# Reshaping a nanobody against flagellar protein FliS

The surface this nanobody covered on the flagellar protein FliS was part helix and part loop. One helix offered hydrophobic side chains and a glycine between charged residues, another added an arginine, and a long loop near the end of the chain ran alongside.

The FliS target: MSFAHNQAMSAYRTAAAQVPPNVAVVKLYDLAIRSIRLAIVSLGEGKVEDTYIAVNKACQVLRGLTSNLRFSPDNDMADTLKSTYVANMIALHTAFGKPDAARRYAQIAEGLLELRNAWADIAGMPRAKSLLQRSTSNAVRTPL

The starting nanobody: EVQLVESGGGLVQAGGSLRLSCVASGISDSLDFVAWYRQPPGNERDWVATIVDDEIRYADSVKGRFTVSRDNAKNTLYLQMNSLEPEDTATYYCWDLLDYIWGQGTLVTVSS

In silico complex, binder last:
């Protein structure tokens, strides 16, 4: 069992134990998006192995989201979400090593962000800003 | 089509300072996914710094001496280089990650 898989499952269990279910879903989306963002950062640094690790972590989080879907014969929302998560996992792996990988990662993260913000509205949480929305600020910061 | 043009390189004494500019032009003008690289004479390109959105990271060899800033109104990214050492001698490039575009480079020579 991979380190990324264990990390994703640990994060999910922690979120599910401490918060309402809708908030837990938003936190899992944030983790997936943060992992994809780290893939872009690692790619920009020329760190191929770190890029691969970050992609795998994002995929493990998406697998966790998939495993917690509730299916209903009266509603195909879970089927649609599952198809979306599977497509995103495939897209992440397919992008790895390509010249346009950074753009593909950013687009995948943006699509997940739209879903994240829909869940955030339901959960009463603030929306997160788009990765592809052009910054109007000159400010930059160093991470911790 | 997007183009990146670096400028501000030149000859400087060890301990000196330079500020490099990377100007983006064309239809796509985002400076939110850009990296600085350098290629010392006869060597491979080395990573210097990366901006992703509002977050910046530096290579250990330049941390504390180099600072990246941006002016989005001018589509310009800056690399302020202080306390320059002869080992900083290189051609400096900026790289647009999303459009996969490299600039032509600007030469920095640091003499002892």
């Amino acid at each position: 069992m991979s380190f990324a898989h264990n990390q994703a499952m640990s994060a999910y269990r922690t979120a599910a134990a401490q918060v309402p279910p809708n908030v837990a879903v938003v936190k899992l989306y944030d983790l997936a998006i943060r992992s994809i963002r780290l893939a872009i950062v690692s790619l920009g640094e020329g760190k191929v192995e770190d890029t691969y690790i970050a992609v795998n972590k994002a995929c493990q989080v998406l697998r966790g989201l998939t495993s917690n879907l509730r299916f209903s014969p009266d509603n195909d929302m879970a089927d649609t979400l599952k198809s979306t998560y599977v497509a995103n996992m495939i897209a992440l792996h397919t992008a790895f090593g390509k010249p346009d990988a950074a753009r593909r990662y950013a687009q995948i993260a943006e699509g997940l962000l739209e879903l994240r913000n829909a869940w955030a509205d339901i959960a009463g949480m603030p929306r997160a800003k788009s990765l592809l929305q052009r910054s109007t600020s000159n400010a930059v910061r160093t991470p911790l | 089509e997007v183009q990146l043009v670096e400028s501000g390189g030149g000859l400087v004494q060890a301990g000196g300072s330079l500020r490099l500019s990377c100007v983006a032009s064309g239809i796509s003008d985002s400076l939110d996914f850009v990296a600085w690289y350098r290629q010392p004479p006869g060597n491979e390109r080395d990573w210097v710094a990366t901006i992703v959105d509002d977050e910046i990271r530096y290579a250990d060899s330049v941390k504390g001496r180099f600072t990246v800033s941006r002016d989005n109104a001018k589509n310009t990214l800056y690399l302020q280089m202080n306390s320059l050492e002869p080992e900083d001698t290189a051609t400096y490039y900026c790289w647009d990650l999303l459009d996969y575009i490299w600039g032509q480079g600007t030469l920095v020579t640091v003499s002892s």

All structures and binding effects here were computed rather than measured, and may be mistaken. Residues are numbered sequentially along each chain, without an antibody numbering scheme. Each mutant was built on the best design so far, called the template, and compared with it.

## Threonine 50 to aspartate

The binder's Thr50, in CDR2, lay against the target's Gly44 and hydrogen-bonded to its backbone. My guess from the modelling was that aspartate weakened binding greatly. No reliable pose emerged, perhaps because a carboxylate sat poorly beside backbone carbonyls and the target's Glu45.

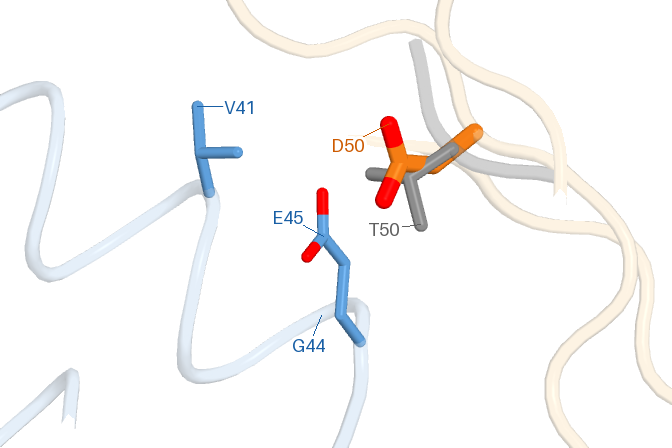
Threonine 50 to aspartate on the template's pose near FliS Gly44 and Glu45, with the old side chain gray, the new one orange and target residues blue. The close-ups each come from a single predicted structure, whose polar contacts are dashed; the text goes by what most predictions agree on, which may be fewer bonds.

## Leucine 97 to tyrosine

In CDR3, Leu97 also rested on the target's Gly44. Under the tyrosine variant, interaction was predicted to be strongly disfavoured. The binder found no dependable placement, and the ring may have been too bulky for this spot.

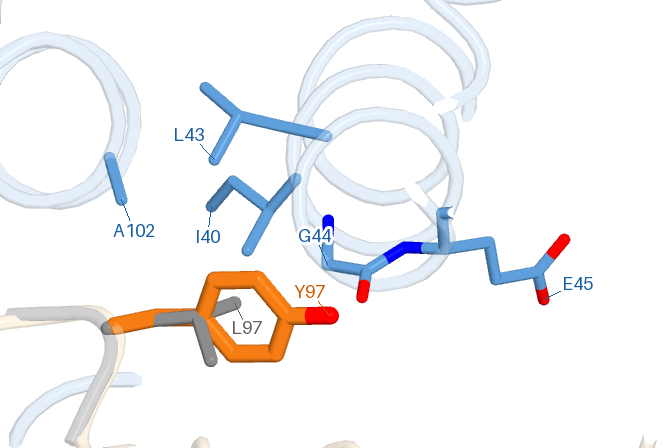
Leucine 97 to tyrosine, overlaid on the template's pose near FliS Leu43 and Gly44.

## Aspartate 29 to glutamate

Asp29, in CDR1, only grazed the target's Arg134. After the change to glutamate, computed affinity stayed level with the template's. The longer side chain formed a salt bridge with the target's Arg103, but exposed ion pairs often add little, since water competes for both partners.

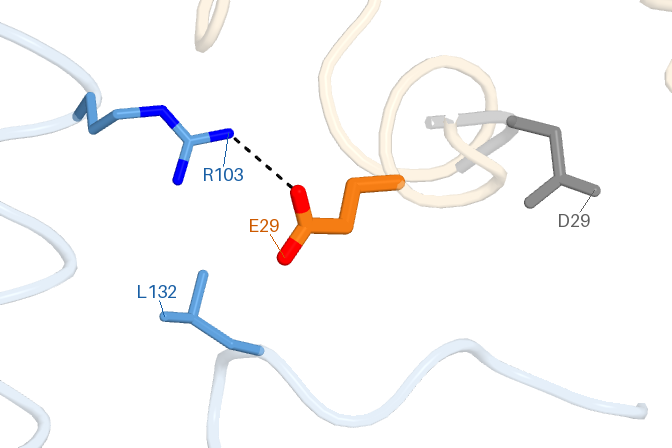
Aspartate 29 to glutamate in the mutant's pose, near FliS Arg103 and Leu132.

## Serine 30 to asparagine

Neighbouring Ser30 had no lasting contact with FliS. My reading of the prediction was that asparagine left binding essentially unchanged. Asn30 brushed the target's Arg134 and the binder's Ile51 met the target's Val140, apparently to little effect.

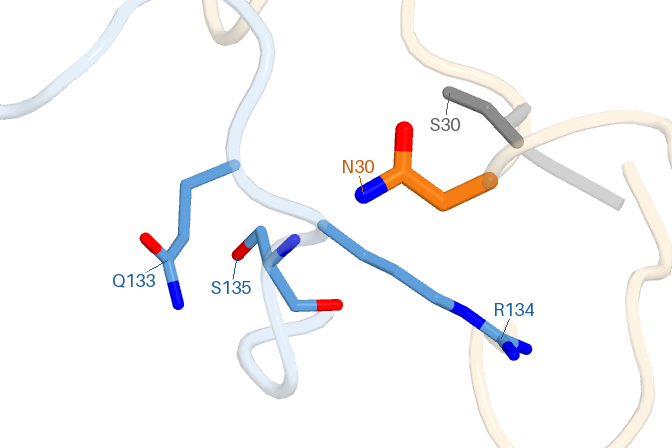
Serine 30 to asparagine beside FliS Gln133, Arg134 and Ser135.

## Aspartate 29 to glutamate with serine 30 to asparagine

This mutant combined the substitutions at Asp29 and Ser30, both on the fringe of the interface. With the pair in place, modelled interaction was largely unaffected. Both new residues skimmed the target's Arg134, Asn30 also grazed Ser135, and the bridge to Arg103 was absent. The starting design remained the template.

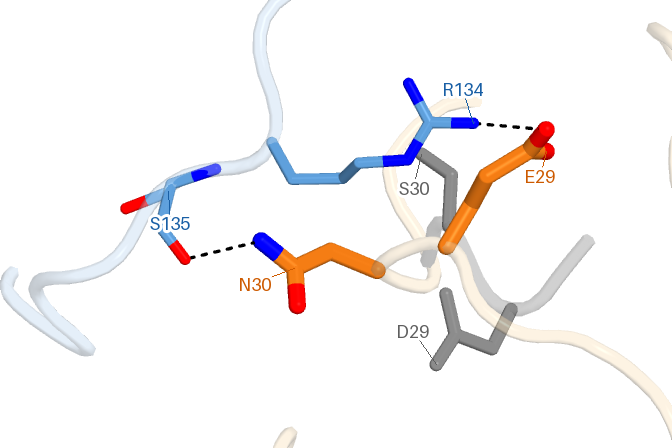
Glutamate 29 and asparagine 30 replacing aspartate and serine near FliS Arg134 and Ser135.

## Aspartate 54 to arginine with leucine 98 to proline

Asp54, in CDR2, formed salt bridges with the target's Arg37 and Arg141 and paired backbones with the latter. Leu98, in CDR3, lay on the target's Ala102 and Arg103, its backbone hydrogen-bonded to that arginine. After both substitutions, the binder showed a large predicted loss in affinity and no credible pose. Charge repulsion or proline's backbone constraints could each have been responsible.

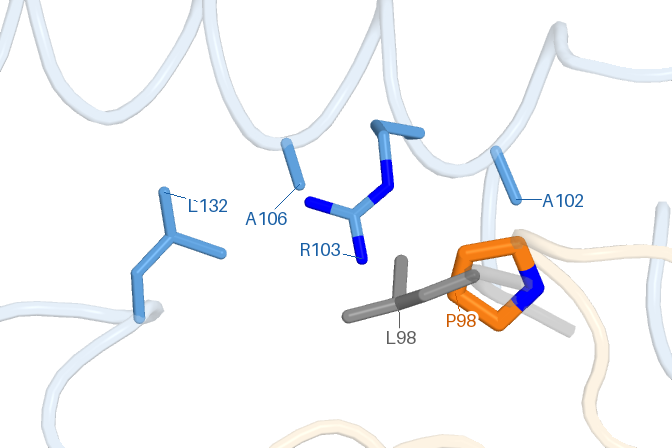
Leucine 98 to proline, overlaid on the template's pose near FliS Ala102 and Arg103.

## Aspartate 54 to glutamate

Here the same arginine-bridging Asp54 became glutamate. My guess, given the model, was that binding stayed about the same. Glu54 lost the target's Arg37 but kept the salt bridge and backbone bond to Arg141, so retaining the negative charge seemed sufficient.

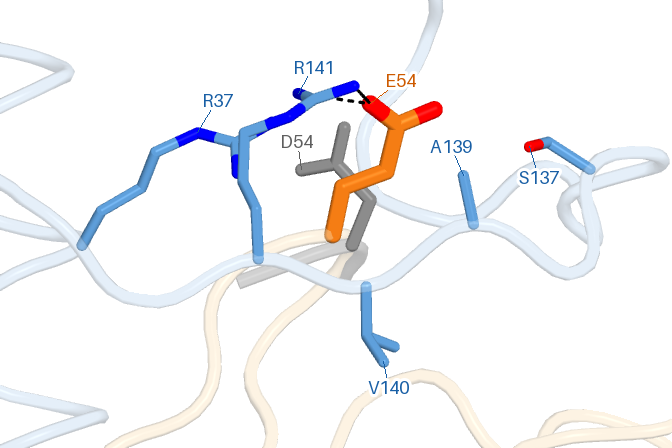
Aspartate 54 to glutamate near FliS Arg37 and Arg141.

## Aspartate 29 to glutamate with aspartate 53 to leucine

The binder's Asp29 lay at the edge of the target's Arg134, while Asp53, in CDR2, formed salt bridges with Arg37 and Lys129. Under this double variant, interaction was predicted to be favoured, and it became the template.

Glu29 reached the target's Arg103, Leu53 nestled against Arg37 and Leu131, and the binder's Phe33 gained contact with Leu132. Meanwhile the binder's Asp32 lost its bond to Ser135, and Asp54 lost its links to Arg141. New hydrophobic packing plausibly outweighed the lost polar contacts. Glu29 alone had been neutral, but Leu53 was never tested alone, so the gain belonged to the pair.

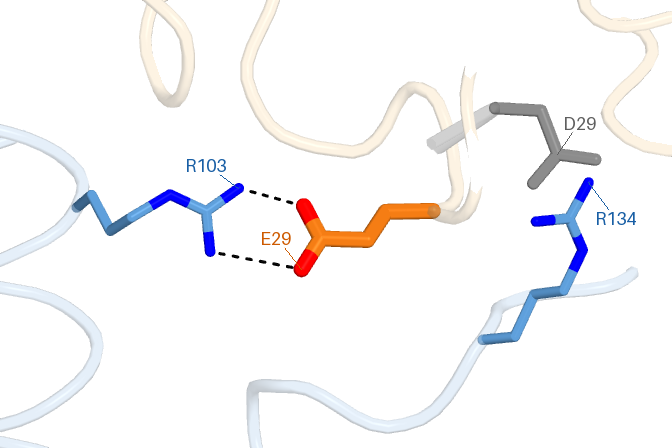
Aspartate 29 to glutamate near FliS Arg103 and Arg134.

## Serine 30 to aspartate with arginine 57 to valine

In the new template, Ser30 leaned on the target's Arg134. Arg57, in CDR2, lay across the target's Val41 and formed a salt bridge with Glu45. After these substitutions, expected affinity fell far below the template's, with no trustworthy pose. Valine could supply neither arginine's reach nor its charge, though Asp30 may have contributed too.

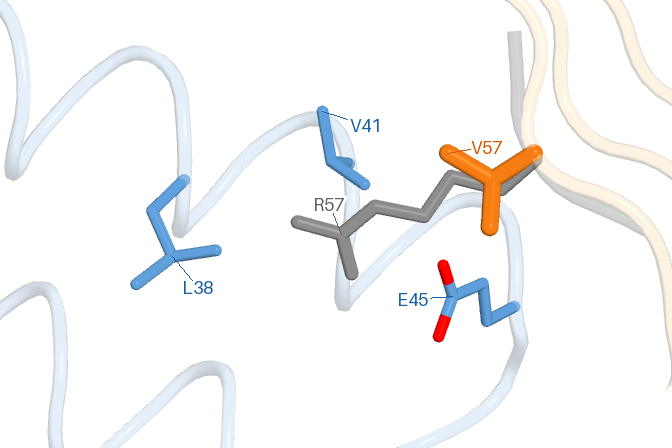
Arginine 57 to valine, overlaid on the template's pose near FliS Val41 and Glu45.

## Serine 30 to asparagine on the Glu29 and Leu53 template

Ser30, resting against the target's Arg134, was again changed to asparagine. This time my reading of the model was that it strengthened binding, and it was carried forward. The pose shifted, and Asn30 settled against the target's Gln133 with a hydrogen bond between their backbones. Since the substitution had been neutral earlier, even alongside Glu29, its benefit probably depended on Leu53 being present.

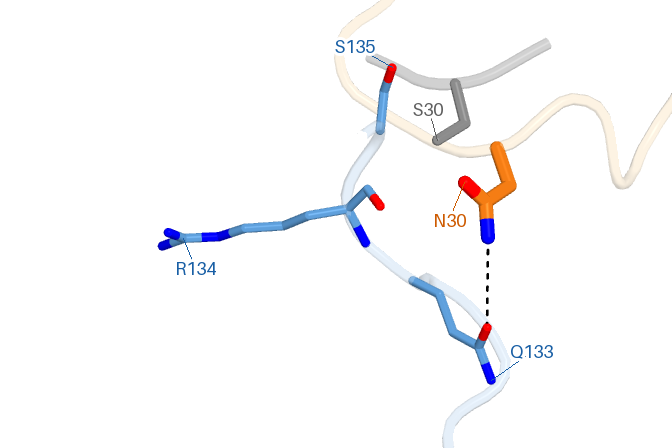
Serine 30 to asparagine alongside FliS Gln133, Arg134 and Ser135.

## Aspartate 54 to valine

By now Asp54 held a salt bridge with the target's Arg37. Under the valine variant, computed interaction was heavily disfavoured. The binder shifted, Val54 paired backbones with the target's Arg141, and Ile56 and Asn72 gained contacts with that same target loop, while Phe33 left the target's Ala106. Given glutamate's earlier tolerance, losing the negative charge was the likely cause.

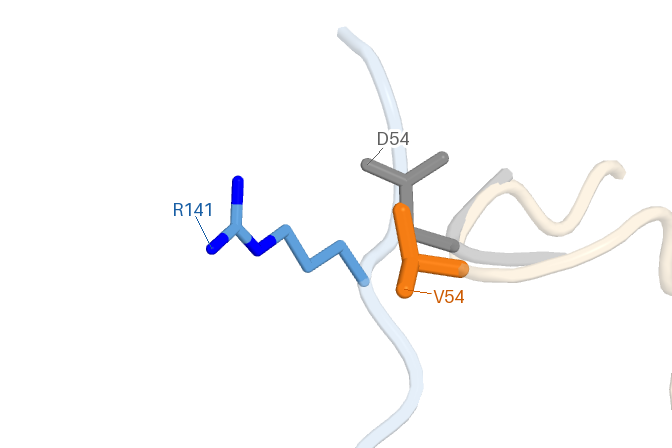
Aspartate 54 to valine in the mutant's pose, beside FliS Arg141.

## Tyrosine 100 to asparagine

Tyr100, in CDR3, sat against the target's Pro99. After the switch to asparagine, the binder showed a predicted gain in affinity, and this mutant became the template. Asn100 kept that contact and added a hydrogen bond to the proline's backbone, which probably explained the gain. The binder's Tyr37 also closed onto the target's Gly44, although Leu98 lost its backbone bond to Arg103.

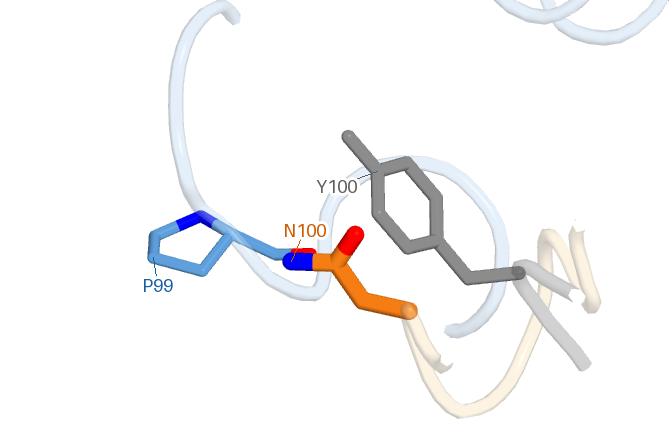
Tyrosine 100 to asparagine next to FliS Pro99.

## Glutamate 55 to phenylalanine with leucine 98 to lysine

Glu55, in CDR2, hardly reached the target's Val41, while Leu98 covered Ala102 and Arg103. My guess from the prediction was that the pair weakened binding severely.

Phe55 met the target's Arg37, and Lys98 kept only Arg103, a like charge. The binder's Arg57 drew near the target's Lys47, another like charge. Asp54 lost its salt bridge, Trp95 its contact with the target's Leu43, and Asn100 its hydrogen bond. Neither substitution could be blamed individually.

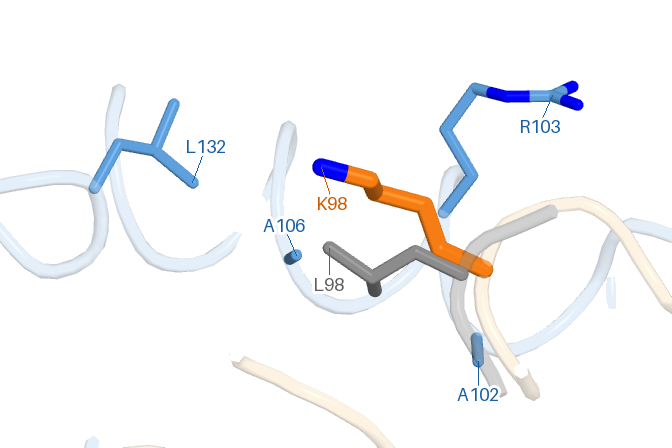
Leucine 98 to lysine near FliS Ala102 and Arg103.

## Leucine 97 to alanine

Leu97 now rested on the target's Leu43 and Gly44. With alanine there, interaction was expected to be strongly disfavoured. Ala97 merely skimmed the target's Ala102 and Arg103, while the binder's Tyr37 came away from Gly44 and Leu98 from Ala102. Glu29 touched the target's Leu132 and Leu98 regained its backbone bond, without compensating. With tyrosine also unfavourable, the site appeared to need leucine's size and shape.

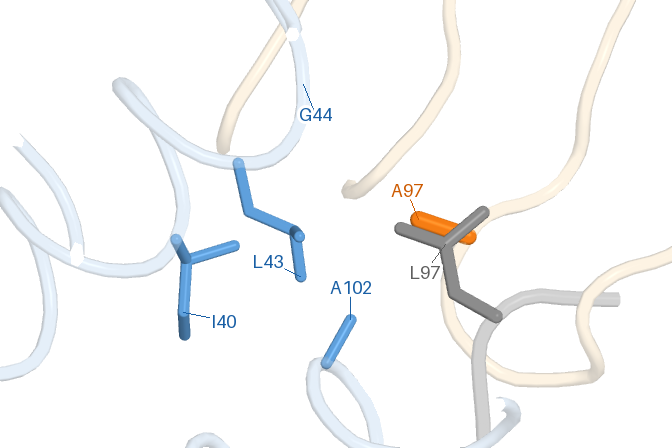
Leucine 97 to alanine near FliS Leu43, Gly44 and Ala102.

## Tyrosine 58 to aspartate with leucine 98 to glutamine

Tyr58, in CDR2, made glancing contact with the target's Arg141, and Leu98 lay over Ala102 and Arg103. After both changes, modelled affinity dropped far below the template's and no convincing pose remained. Losing leucine's hydrophobic cover was a possible cause, but position 98 was never varied alone.

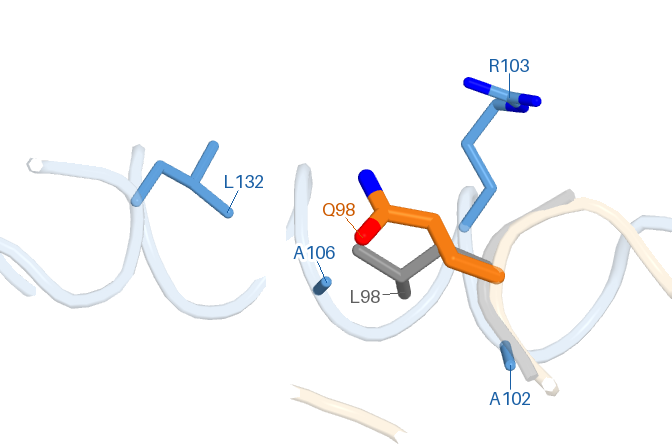
Leucine 98 to glutamine near FliS Ala102 and Arg103.

## Leucine 97 to proline

Leu97, on the target's Leu43 and Gly44, was next replaced with proline. My reading of the computation was that this weakened binding greatly. No pose could be trusted. Proline presumably failed to fill leucine's space, and may also have distorted CDR3.

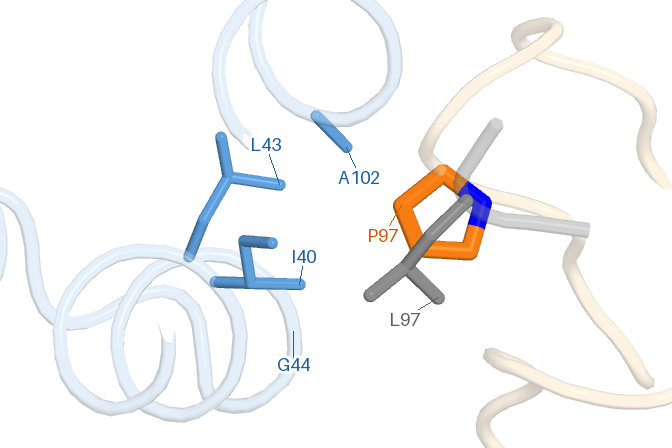
Leucine 97 to proline, overlaid on the template's pose near FliS Leu43 and Gly44.

## Asparagine 100 to leucine

Asn100 touched the target's Pro99 and hydrogen-bonded to its backbone. Under the leucine variant, predicted interaction was sharply disfavoured. Leu100 scarcely reached the proline, and the binder's Trp95 lost the target's Leu43. Leucine apparently offered neither asparagine's hydrogen bond nor tyrosine's broad packing face.

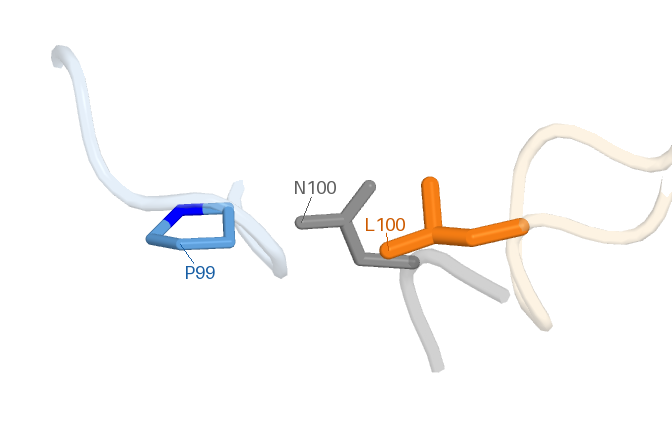
Asparagine 100 to leucine next to FliS Pro99.

## What FliS wants from a binder

The best design carried Glu29, Asn30, Leu53 and Asn100. It was predicted to bind far better than the start, with a confidently modelled interface.

Its sequence: EVQLVESGGGLVQAGGSLRLSCVASGISENLDFVAWYRQPPGNERDWVATIVLDEIRYADSVKGRFTVSRDNAKNTLYLQMNSLEPEDTATYYCWDLLDNIWGQGTLVTVSS

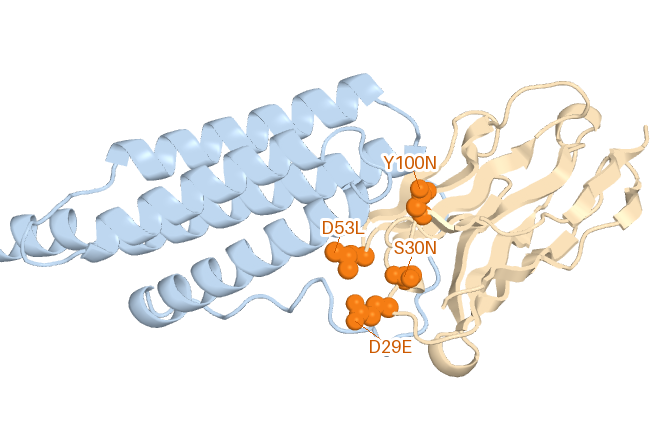
The final complex, with FliS pale blue, the nanobody pale orange and side chains differing from the start as orange spheres.

The predictions favoured a hydrophobic centre. The binder's Trp95 and Leu97 covered the target's Leu43 and Gly44, Phe33 and Val52 covered Ile40, and Leu98 lay on Ala102 and Arg103. Leu53, against the target's Arg37 and Leu131, helped in combination with Glu29. Neither Glu29 nor Asn30 was among the final model's firm contacts, so their roles were less clear.

Around that centre, the models favoured complementary charges: an acid at binder position 54 facing the target's Arg37 or Arg141, Arg57 facing Glu45, and Asp99 facing Arg103. Polar side chains gripped target backbone, with Tyr37 at Gly44 to Gly46, Asn72 at Ser135 and Ser137, and Asn100 at Pro99. Of these bonds, only the last was probed directly.

The predictions argued against aspartate at binder position 50, a bulkier, smaller or rigid residue at 97, loss of the acid at 54, and leucine at 100. They also suggested keeping Arg57 and Leu98, though that evidence came only from double mutants.